User: The target is a response regulatory domain-containing protein from unclassified Candidatus Omnitrophota, and the binder is a 66-residue minibinder.
Target sequence: MDKILIVDDEVEVAQFLSNFLRRKGIKTFPATTVKEAIDIFLRERPNLVFLDIRMQTPDDGFIILEKIREVASEEEVKVVMLTAREDRASIMKAKKLGAQDYLVKPIDLMTFDKLVFQYLKESHS
Starting binder: MTQEEYDLKYASDFLWRYPKEFRRWAKMSEEEAFEEIYRIARKLFPELSDEQLSRVVRIAVDIVKG

Computed backbone of the complex, before any changes:
């Protein structure tokens, strides 16, 4: 069963992306803090995570990514950065830490839907 | 691109422009949220017909209300 974790400290963004995916029948969990994200990840074991970088601190998303990779391989969970940060260093760091893709906000929901479908399909093969 | 896909792109663009309003709209009645979002979207997307705009606003309201 597909489960998606959306991590963004902007409550409204986390909620509207989650509402969108839930309306498509996908079990989706928003998280707005590092602790909440890690707690949900360990409890629900999502197979797809969208992860902002800047939350309470500028690099919280990298902390979460590192924690995920301590307990789950790239084959077990796809982690995709979804962030307003677009500098080259952040992109390279995310890749080195084990993110499979890097998306810059805002992302239109039509594109988001197609990417989610693709990532979930890849997780089943 | 289908008409449904174009409608979704407009609704998406709208929601990304007003993230701070999302919770306020979610607390309104569906009818109140539709009316306010329509009023704002009418100004934002003058190129859309009334019919197109209504579809776009319906999508946005549906997302807001979950």
């Amino acid at each position: 069963m597909d489960k998606i974790l959306i991590v963004d400290d902007e409550v409204e963004v986390a909620q509207f992306l989650s509402n969108f995916l839930r309306r498509k029948g996908i079990k989706t969990f928003p998280a707005t803090t590092v602790k909440e994200a890690i707690d949900i990840f360990l409890r629900e074991r999502p197979n797809l995570v969208f992860l902002d970088i800047r939350m309470q601190t500028p690099d919280d998303g990298f902390i979460i990514l590192e924690k995920i990779r301590e307990v789950a391989s790239e084959e077990e969970v796809k982690v995709v950065m979804l962030t307003a940060r677009e500098d080259r260093a952040s992109i390279m760091k995310a890749k080195k830490l084990g993110a499979q893709d890097y998306l810059v906000k805002p992302i239109d929901l039509m594109t988001f839907d197609k990417l989610v479908f693709q990532y979930l399909k890849e997780s089943h093969s | 691109m289908t008409q449904e896909e174009y409608d979704l792109k407009y609704a998406s663009d709208f929601l990304w422009r007003y993230p701070k309003e999302f919770r306020r709209w979610a607390k309104m009645s569906e009818e109140e949220a539709f009316e306010e979002i329509y009023r704002i979207a009418r100004k934002l997307f003058p190129e859309l017909s009334d019919e197109q705009l209504s579809r776009v606003v319906r999508i946005a309201v549906d997302i807001v209300k979950g």
Nothing here comes from the lab: the structures are modelled, and each effect is called from a structure prediction model's own score for the interface.

The first round swaps S to I at position 12 and W to L at position 16, both on the binder's first helix. S12 packs on the target's D108 and L109, and its side chain hydrogen-bonds to the backbone of L109. W16 lies across V13, F16, K105, P106 and I107, with a side-chain hydrogen bond to the backbone of I107. Is predicted binding lower or higher after these swaps?

Reply: Lower, by a large predicted margin, so the starting design remains the running best. The model settles on no trustworthy pose, so the new contacts can't be read. A likely reason is polarity: neither isoleucine nor leucine has a side chain that can hydrogen-bond, so both of those links to the target's backbone would go.

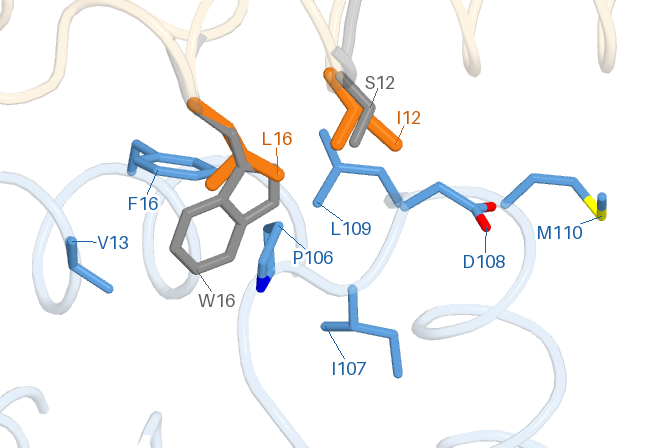
S12I and W16L near the target's V13, F16, P106, I107, D108, L109 and M110, with the old side chains gray, the new ones orange and the target blue. Only one of the repeated predictions is pictured each time, with dashes for its possible hydrogen bonds; the text goes by what most predictions agree on, which may be fewer bonds.

User: Next, E to D at position 5, L to A at position 8 and K to G at position 9, all on helix 1. E5 packs on the target's M110 and forms a salt bridge with K114. L8 sits against F20, L109 and M110. K9 packs on M110 and pairs with the acidic D108. In terms of predicted binding, is this variant an improvement or a regression over the running best?

Reply: A regression, and a large one in the prediction; none of the three is kept. The modelled pose is too uncertain to show what the new residues touch. Lost size probably matters, since alanine offers much less nonpolar surface than leucine and glycine has no side chain to carry lysine's charge. The round can't divide the blame.

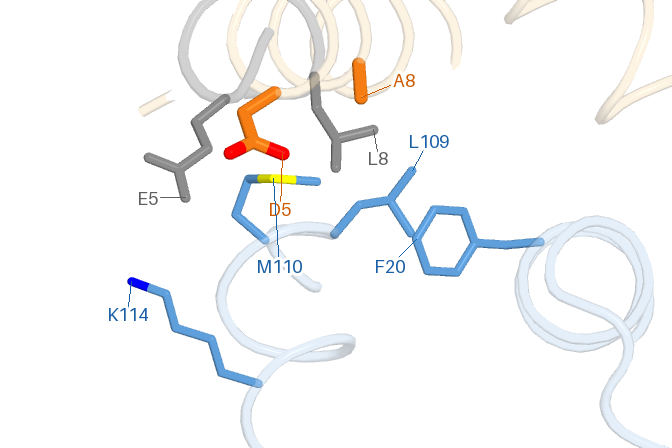
L8A and E5D beside the target's F20, L109, M110 and K114.

User: Now L to Q at position 8, L to V at position 15 and I to V at position 63. L8 still covers F20, L109 and M110. L15 packs on the target's F16. I63, on the binder's third helix, packs on F16 and F20, while its own backbone hydrogen-bonds to N19. Do these swaps strengthen the predicted binding?

Reply: No, binding is predicted to get much weaker, and the running best is unchanged. Again there is no reliable pose to read contacts from. The likely trouble is less nonpolar cover: glutamine is polar, and valine is smaller than either residue it replaces.

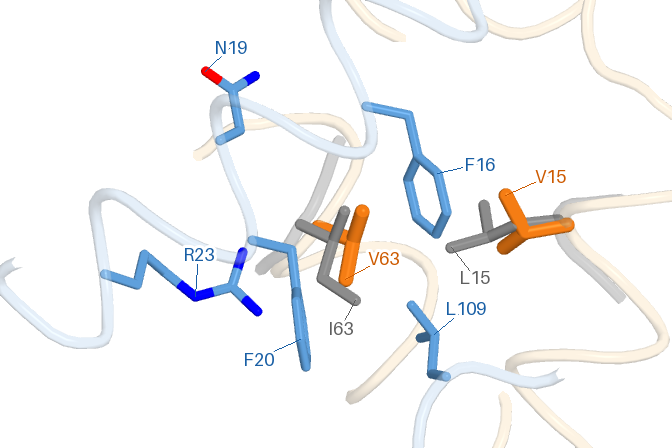
I63V and L15V near the target's F16, N19, F20, R23 and L109.

User: What about L to Y at position 8 with R to K at position 23? L8 has the nonpolar contacts already described, and the binder's R23, further along helix 1, packs on the target's E12. Is predicted binding lower or higher?

Reply: Lower, though the predicted drop is less severe than in the earlier rounds. Both swaps are dropped. The new contacts can't be trusted here either. Tyrosine is bulkier than leucine and brings a polar hydroxyl to a greasy spot, which may be the problem; lysine at least keeps arginine's positive charge.

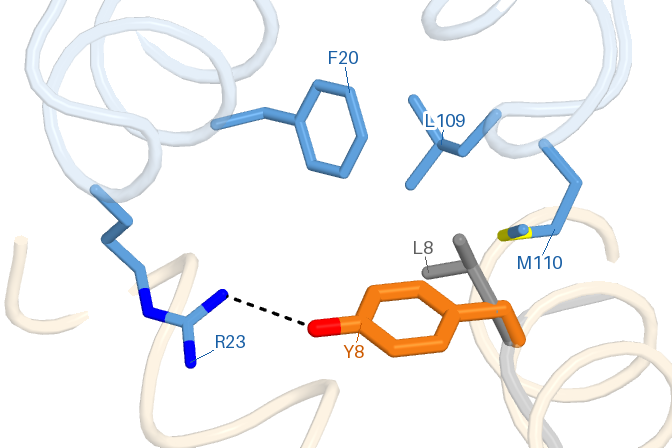
L8Y beside the target's F20, R23, L109 and M110.

User: The next round is gentler chemically: S to T at position 12, K to R at position 20 and D to E at position 62. S12 has its packing and its hydrogen bond at L109, K20 only grazes the target's E12, and D62, on helix 3, packs on the target's R23 and forms a salt bridge with it. Is this variant an improvement or a regression in predicted binding?

Reply: A regression, and a large one as modelled, so the running best stands. No dependable pose emerges. Each new residue keeps the old one's hydroxyl or charge, so lost chemistry doesn't explain the result. Threonine and glutamate are both larger than what they replace, and a tight fit is one possible reason, but only a tentative one.

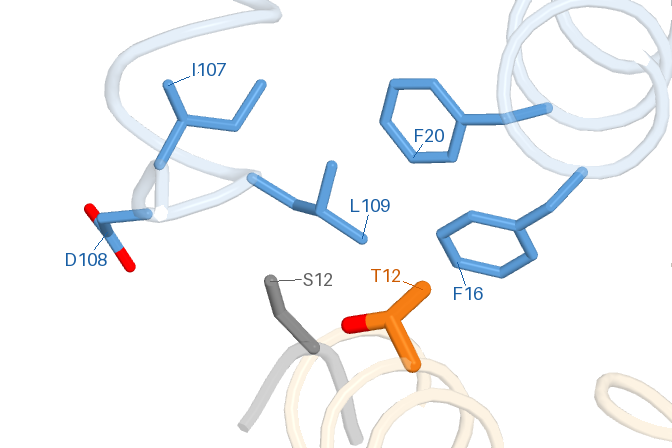
S12T near the target's F16, F20, I107, D108 and L109.

User: Then K to R at position 20, R to M at position 23 and V to L at position 64. K20 has only its slight touch on E12, the binder's R23 packs on E12, and V64, on helix 3, just brushes N19. Do these swaps strengthen the predicted binding?

Reply: No, the prediction is for weaker binding, by a plain margin, and nothing carries forward. This time the contacts are readable. R20 holds no steady contact, M23 still packs on E12, and L64 touches N19 as lightly as V64 did. The salt bridge between K9 and the target's D108 also disappears. Methionine's lack of charge beside acidic E12 may contribute, though the three swaps aren't separated.

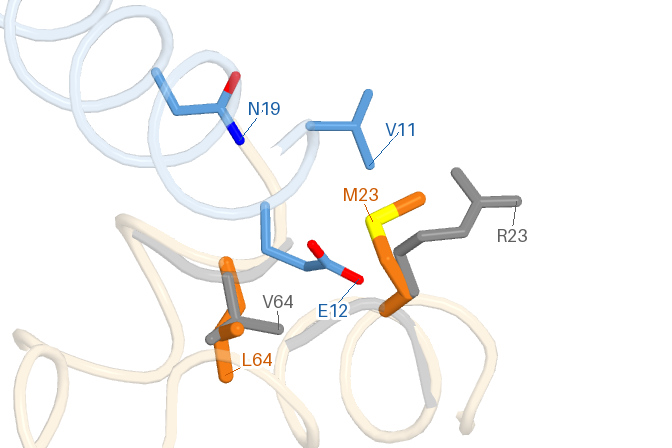
R23M and V64L near the target's V11, E12 and N19.

User: Next, K to W at position 9, D to E at position 62 and I to L at position 63. K9 pairs with D108 and packs on M110, D62 pairs with the target's R23, and I63 packs on F16 and F20 with its backbone bonded to N19. Is predicted binding lower or higher?

Reply: Lower, and far lower by the model's reckoning. The running best is still the starting design. The pose is too unsure to give new contacts. One likely cost is charge: tryptophan can't replace lysine's salt bridge with D108. Leucine and glutamate stay close to the originals in character, so their part is unclear.

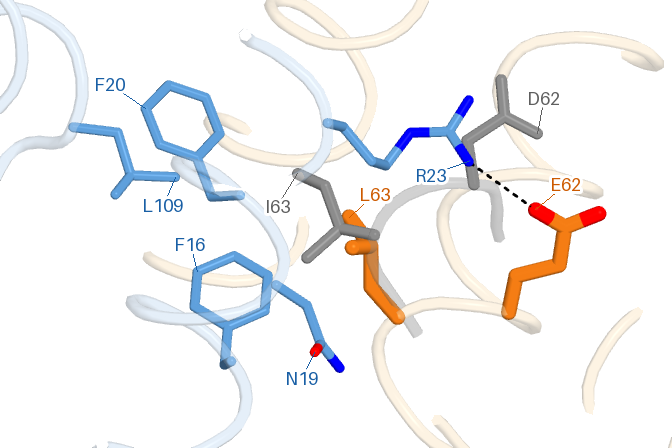
I63L and D62E beside the target's F16, N19, F20, R23 and L109.

User: Now P to A at position 19, on helix 1, and E to D at position 30, on helix 2. P19 only skims the target's E12 and V13, and E30 has no steady contact with the target. Is this variant an improvement or a regression in predicted binding?

Reply: An improvement, and a large one in the prediction. A19 and D30 both carry forward into a new running best. A19 now packs on F16, while D30 still touches nothing. The K9 salt bridge with D108 is lost, yet the design scores better without it. Small, nonpolar alanine probably suits the ring of F16, although the two swaps were never tested apart.

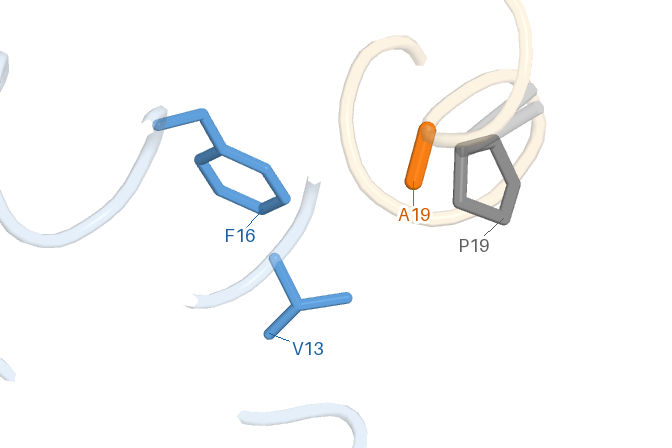
P19A near the target's V13 and F16.

User: On that background, L to Y at position 15 and K to R at position 20. L15 packs on F16, and K20 makes only a light touch on E12. Do these swaps strengthen the predicted binding?

Reply: No, binding is predicted to weaken greatly, and both swaps are discarded. The model gives no pose firm enough to show where Y15 or R20 lands. Tyrosine is larger and more polar than leucine, which may fit poorly against F16; arginine keeps lysine's charge.

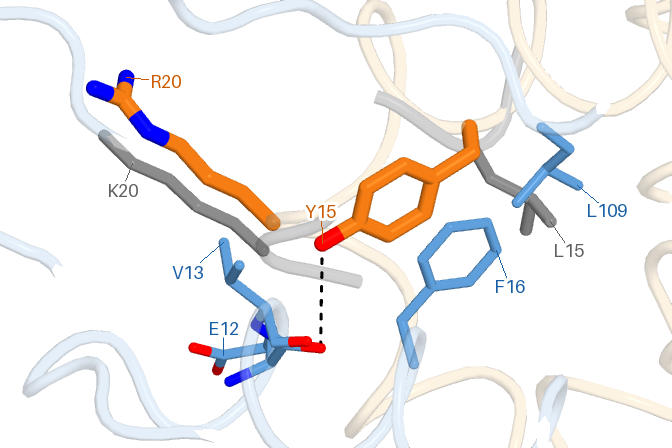
L15Y and K20R near the target's E12, V13, F16 and L109.

User: L to Y at position 15 again, this time with A to L at position 19. Both L15 and A19 pack on F16 in the running best. Is predicted binding lower or higher?

Reply: Lower, again by a large predicted margin, so L15 and A19 stay. The contacts look busy all the same: Y15 packs on F16 and its side chain hydrogen-bonds to the backbone of E12, while L19 packs on E12 and V13. But W16 loses its packing on F16, and F22 loses Q15. Two larger side chains may be crowding their neighbours; which one matters more isn't shown.

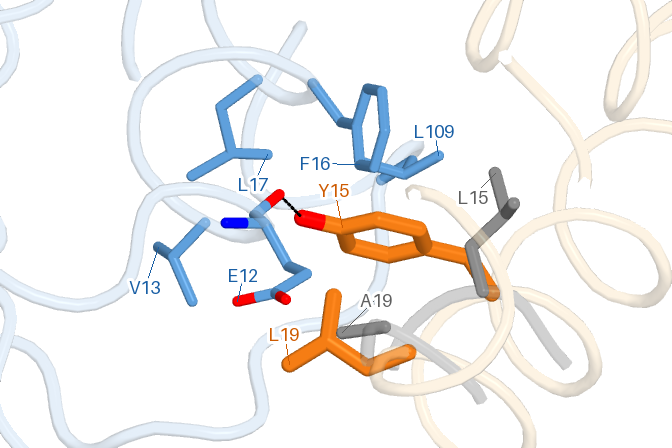
L15Y and A19L near the target's E12, V13, F16, L17 and L109.

User: Next, L to V at position 8 and K to M at position 20. L8 packs on F20, L109 and M110, and K20 lightly touches E12. Is this variant an improvement or a regression in predicted binding?

Reply: A regression, and the model makes it a large one; the running best is unchanged. No confident placement is available for either new residue. Valine is nonpolar but smaller than leucine, so it probably covers less of that greasy patch, and methionine gives up a positive charge near acidic E12.

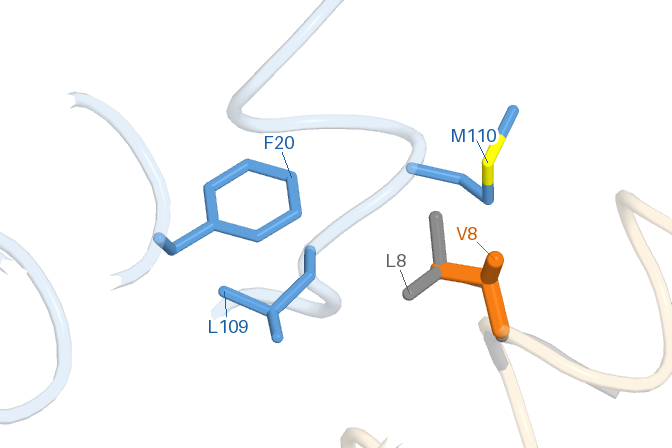
L8V beside the target's F20, L109 and M110.

User: Then S to A at position 12, F to M at position 22 and D to E at position 62. S12 hydrogen-bonds to the backbone of L109, F22 packs on the target's E12, Q15 and F16 from helix 1, and D62 pairs with the target's R23. Do these swaps strengthen the predicted binding?

Reply: No, much weaker binding is predicted, and all three are dropped. The new contacts remain unresolved. Alanine can't make serine's side-chain hydrogen bond, and methionine lacks phenylalanine's aromatic ring; either loss could plausibly hurt.

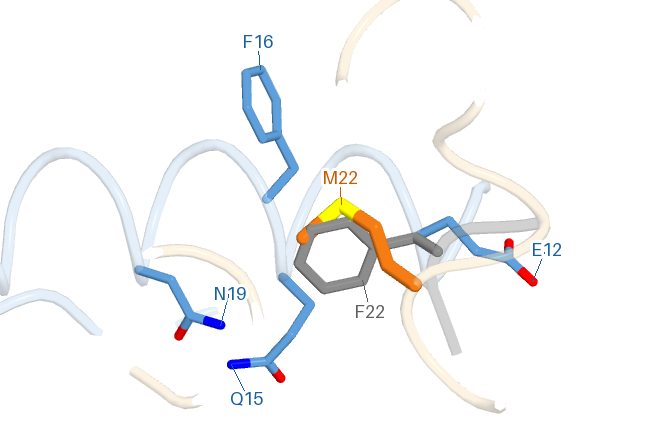
F22M near the target's E12, Q15, F16 and N19.

User: Now R to K at position 23 and I to W at position 63. In the running best, the binder's R23 packs on V11 and E12, and I63 packs on F16 and F20 with its backbone bonded to N19. Is predicted binding lower or higher?

Reply: Lower, with a large predicted loss, so R23 and I63 stay. The model can't place the new side chains convincingly. Tryptophan is much bigger than isoleucine and may not fit between those two rings, while lysine preserves the charge at position 23.

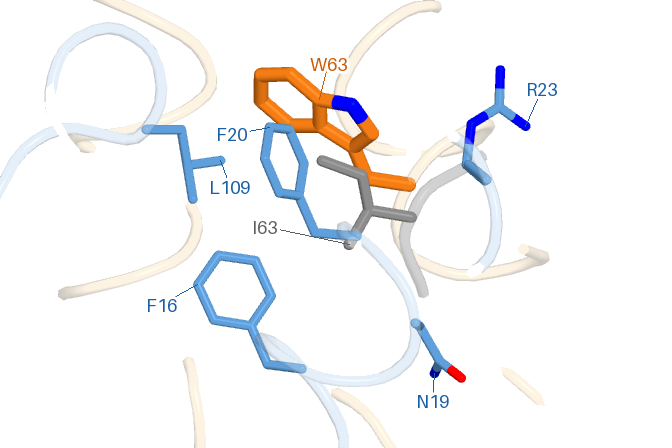
I63W near the target's F16, N19, F20, R23 and L109.

User: Next, R to K at position 39, on helix 2, and V to L at position 64, on helix 3. R39 has no steady contact with the target, and V64's backbone hydrogen-bonds to N19. Is this variant an improvement or a regression in predicted binding?

Reply: An improvement, by a plain predicted margin. K39 and L64 join A19 and D30 in the new running best. K39 still touches nothing, L64 keeps the backbone bond to N19, and W16 actually loses its packing on I107. The contacts don't explain the gain.

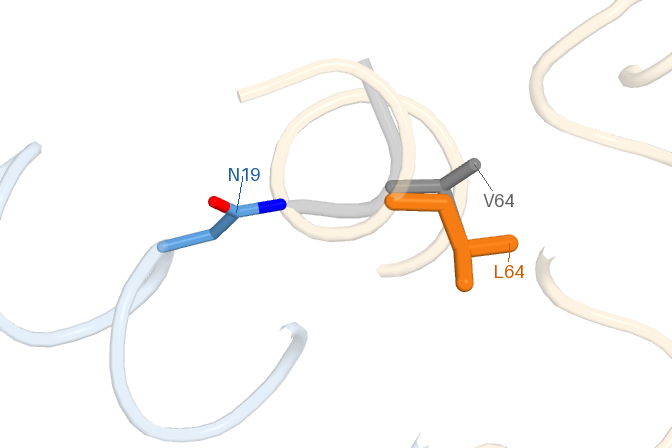
V64L beside the target's N19.

User: On the updated design, L to I at position 8 and I to W at position 63. L8 packs on F20, L109 and M110, and I63 has F16, F20 and the backbone bond to N19. Do these swaps strengthen the predicted binding?

Reply: No, binding is predicted to be far weaker, and neither swap is kept. There is no trustworthy pose to inspect. Tryptophan's bulk is again the likelier suspect, since isoleucine is as greasy as leucine and differs mainly in shape, but the pair can't be untangled.

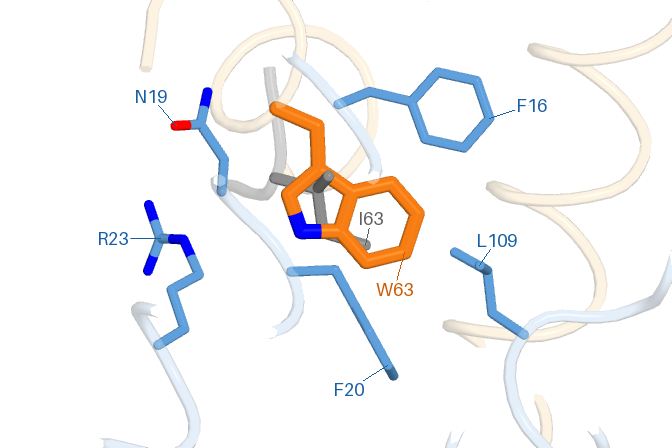
I63W near the target's F16, N19, F20, R23 and L109.

User: Then A to S at position 19 and F to R at position 22. A19 packs on F16, and F22 packs on E12 and Q15. Is predicted binding lower or higher?

Reply: Lower, and the modelled drop is large, so the running best holds. The new contacts can't be made out. Both swaps put polar groups where nonpolar ones sat, which probably costs packing; arginine's charge might have suited E12, but any such benefit doesn't rescue the pair.

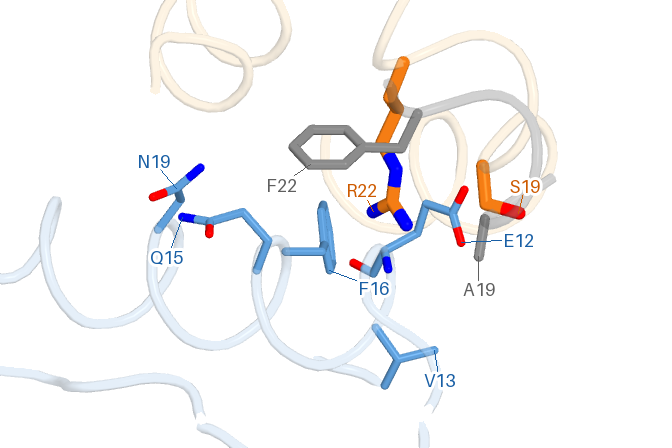
F22R and A19S near the target's E12, V13, Q15, F16 and N19.

User: Now A to G at position 19 and D to M at position 62. A19 packs on F16, and D62 packs on the target's R23 and forms a salt bridge with it. Is this variant an improvement or a regression in predicted binding?

Reply: A regression, of plain rather than large size in the prediction. Both swaps are set aside. G19 merely grazes E12 and no longer packs on F16, while M62 still packs on the target's R23 without the salt bridge. Lost nonpolar surface and lost charge both fit the result, in unknown shares.

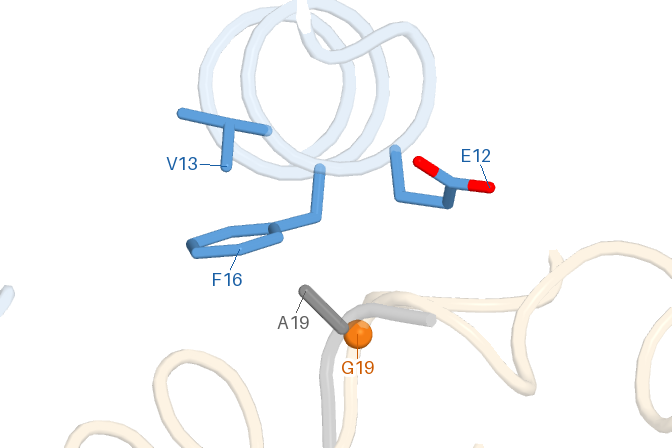
A19G near the target's E12, V13 and F16.

User: Next, W to N at position 16, K to G at position 20 and R to K at position 23. W16 packs on V13, F16, L17, K105 and P106, and its side chain hydrogen-bonds to the backbone of I107. K20 now has a salt bridge with E10, and the binder's R23 packs on V11 and pairs with E12. Do these swaps strengthen the predicted binding?

Reply: No, the model predicts much weaker binding, and the running best is untouched. N16 keeps the hydrogen bond to I107's backbone but packs only on P106. G20 has no steady contact, and K23 barely reaches E12. Asparagine is probably too small and polar to replace the broad indole, though the lost salt bridges may weigh as well.

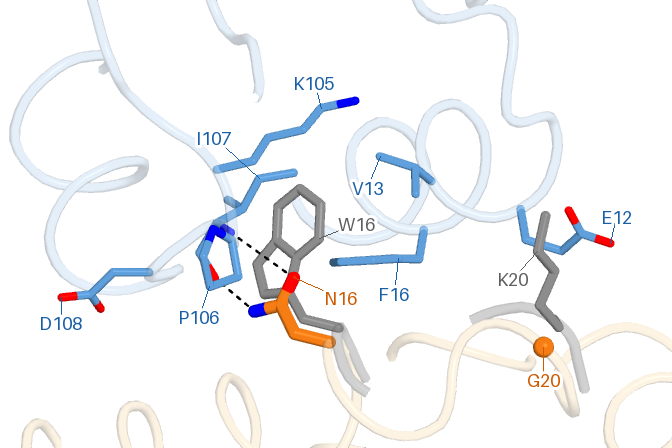
W16N and K20G near the target's E12, V13, F16, K105, P106, I107 and D108.

User: Then Y to N at position 18, A to L at position 19 and W to F at position 25, all on helix 1. A19 packs on F16; Y18 and W25 have no steady contact with the target. Is predicted binding lower or higher?

Reply: Higher, by a plain predicted margin, and all three swaps carry forward. L19 packs on E12, V13 and F16, while N18 and F25 still touch nothing. Leucine's larger nonpolar side chain likely covers more of the target than alanine did, but the other two swaps may contribute.

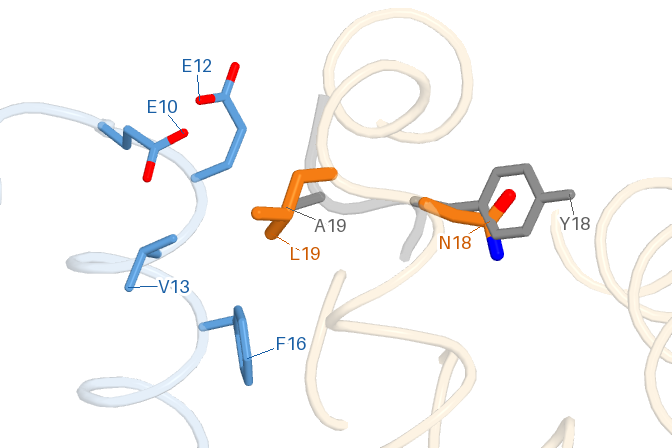
A19L and Y18N near the target's E10, E12, V13 and F16.

User: Which design is the best overall, and what does this target want from a binder?

Reply: The best is the one from that last round, predicted to bind far better than the start. It carries Y18N, P19L, W25F, E30D, R39K and V64L.
Final binder: MTQEEYDLKYASDFLWRNLKEFRRFAKMSDEEAFEEIYKIARKLFPELSDEQLSRVVRIAVDILKG

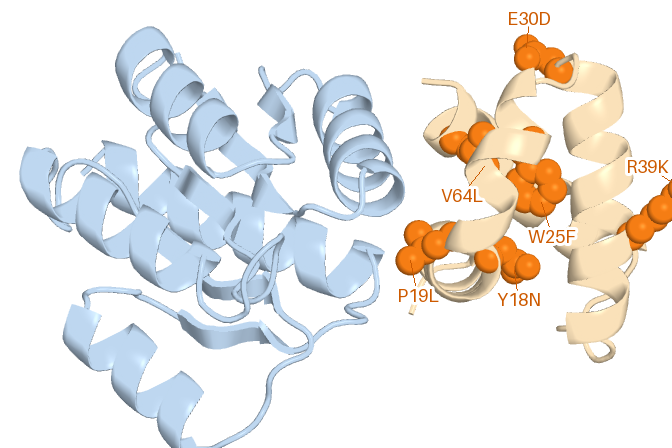
The whole final complex, with the target pale blue, the binder pale orange and the side chains that differ from the start shown as orange spheres.

The predictions favor a greasy face on helix 1 with a few exact polar links. Position 8 wants leucine against F20, L109 and M110: alanine, glutamine, tyrosine, valine and isoleucine all sit in losing variants. Position 15 favors leucine on F16, not valine or tyrosine. Position 16 wants tryptophan, for broad packing plus its bond to I107's backbone; leucine and asparagine each offer less. Position 12 favors a small side chain with a hydroxyl, and serine outlasts isoleucine, threonine and alanine. Position 22 favors phenylalanine over methionine or arginine.

Position 19 is where contact grows. Alanine and then leucine arrive in improved designs, while glycine and serine appear in losing ones. Leucine also failed once, beside L15Y, so its neighbours seem to matter.

Charge counts at the edges. Arginine at position 23 faces the target's E12, and aspartate at position 62 pairs with the target's R23; no replacement tried at either comes out ahead. At position 63, isoleucine packs on F16 and F20, and valine, leucine and tryptophan all lose. K9's salt bridge with D108 looks less essential, since the design improved without it.

So the predictions favor keeping these contacts and avoiding polar or undersized residues on the greasy face, or a bulky ring at position 63. Nearly every swap was tested in company, so these are leanings for single positions, not proofs. The gains that came with swaps away from the target, on helix 2 for example, remain unexplained by contacts.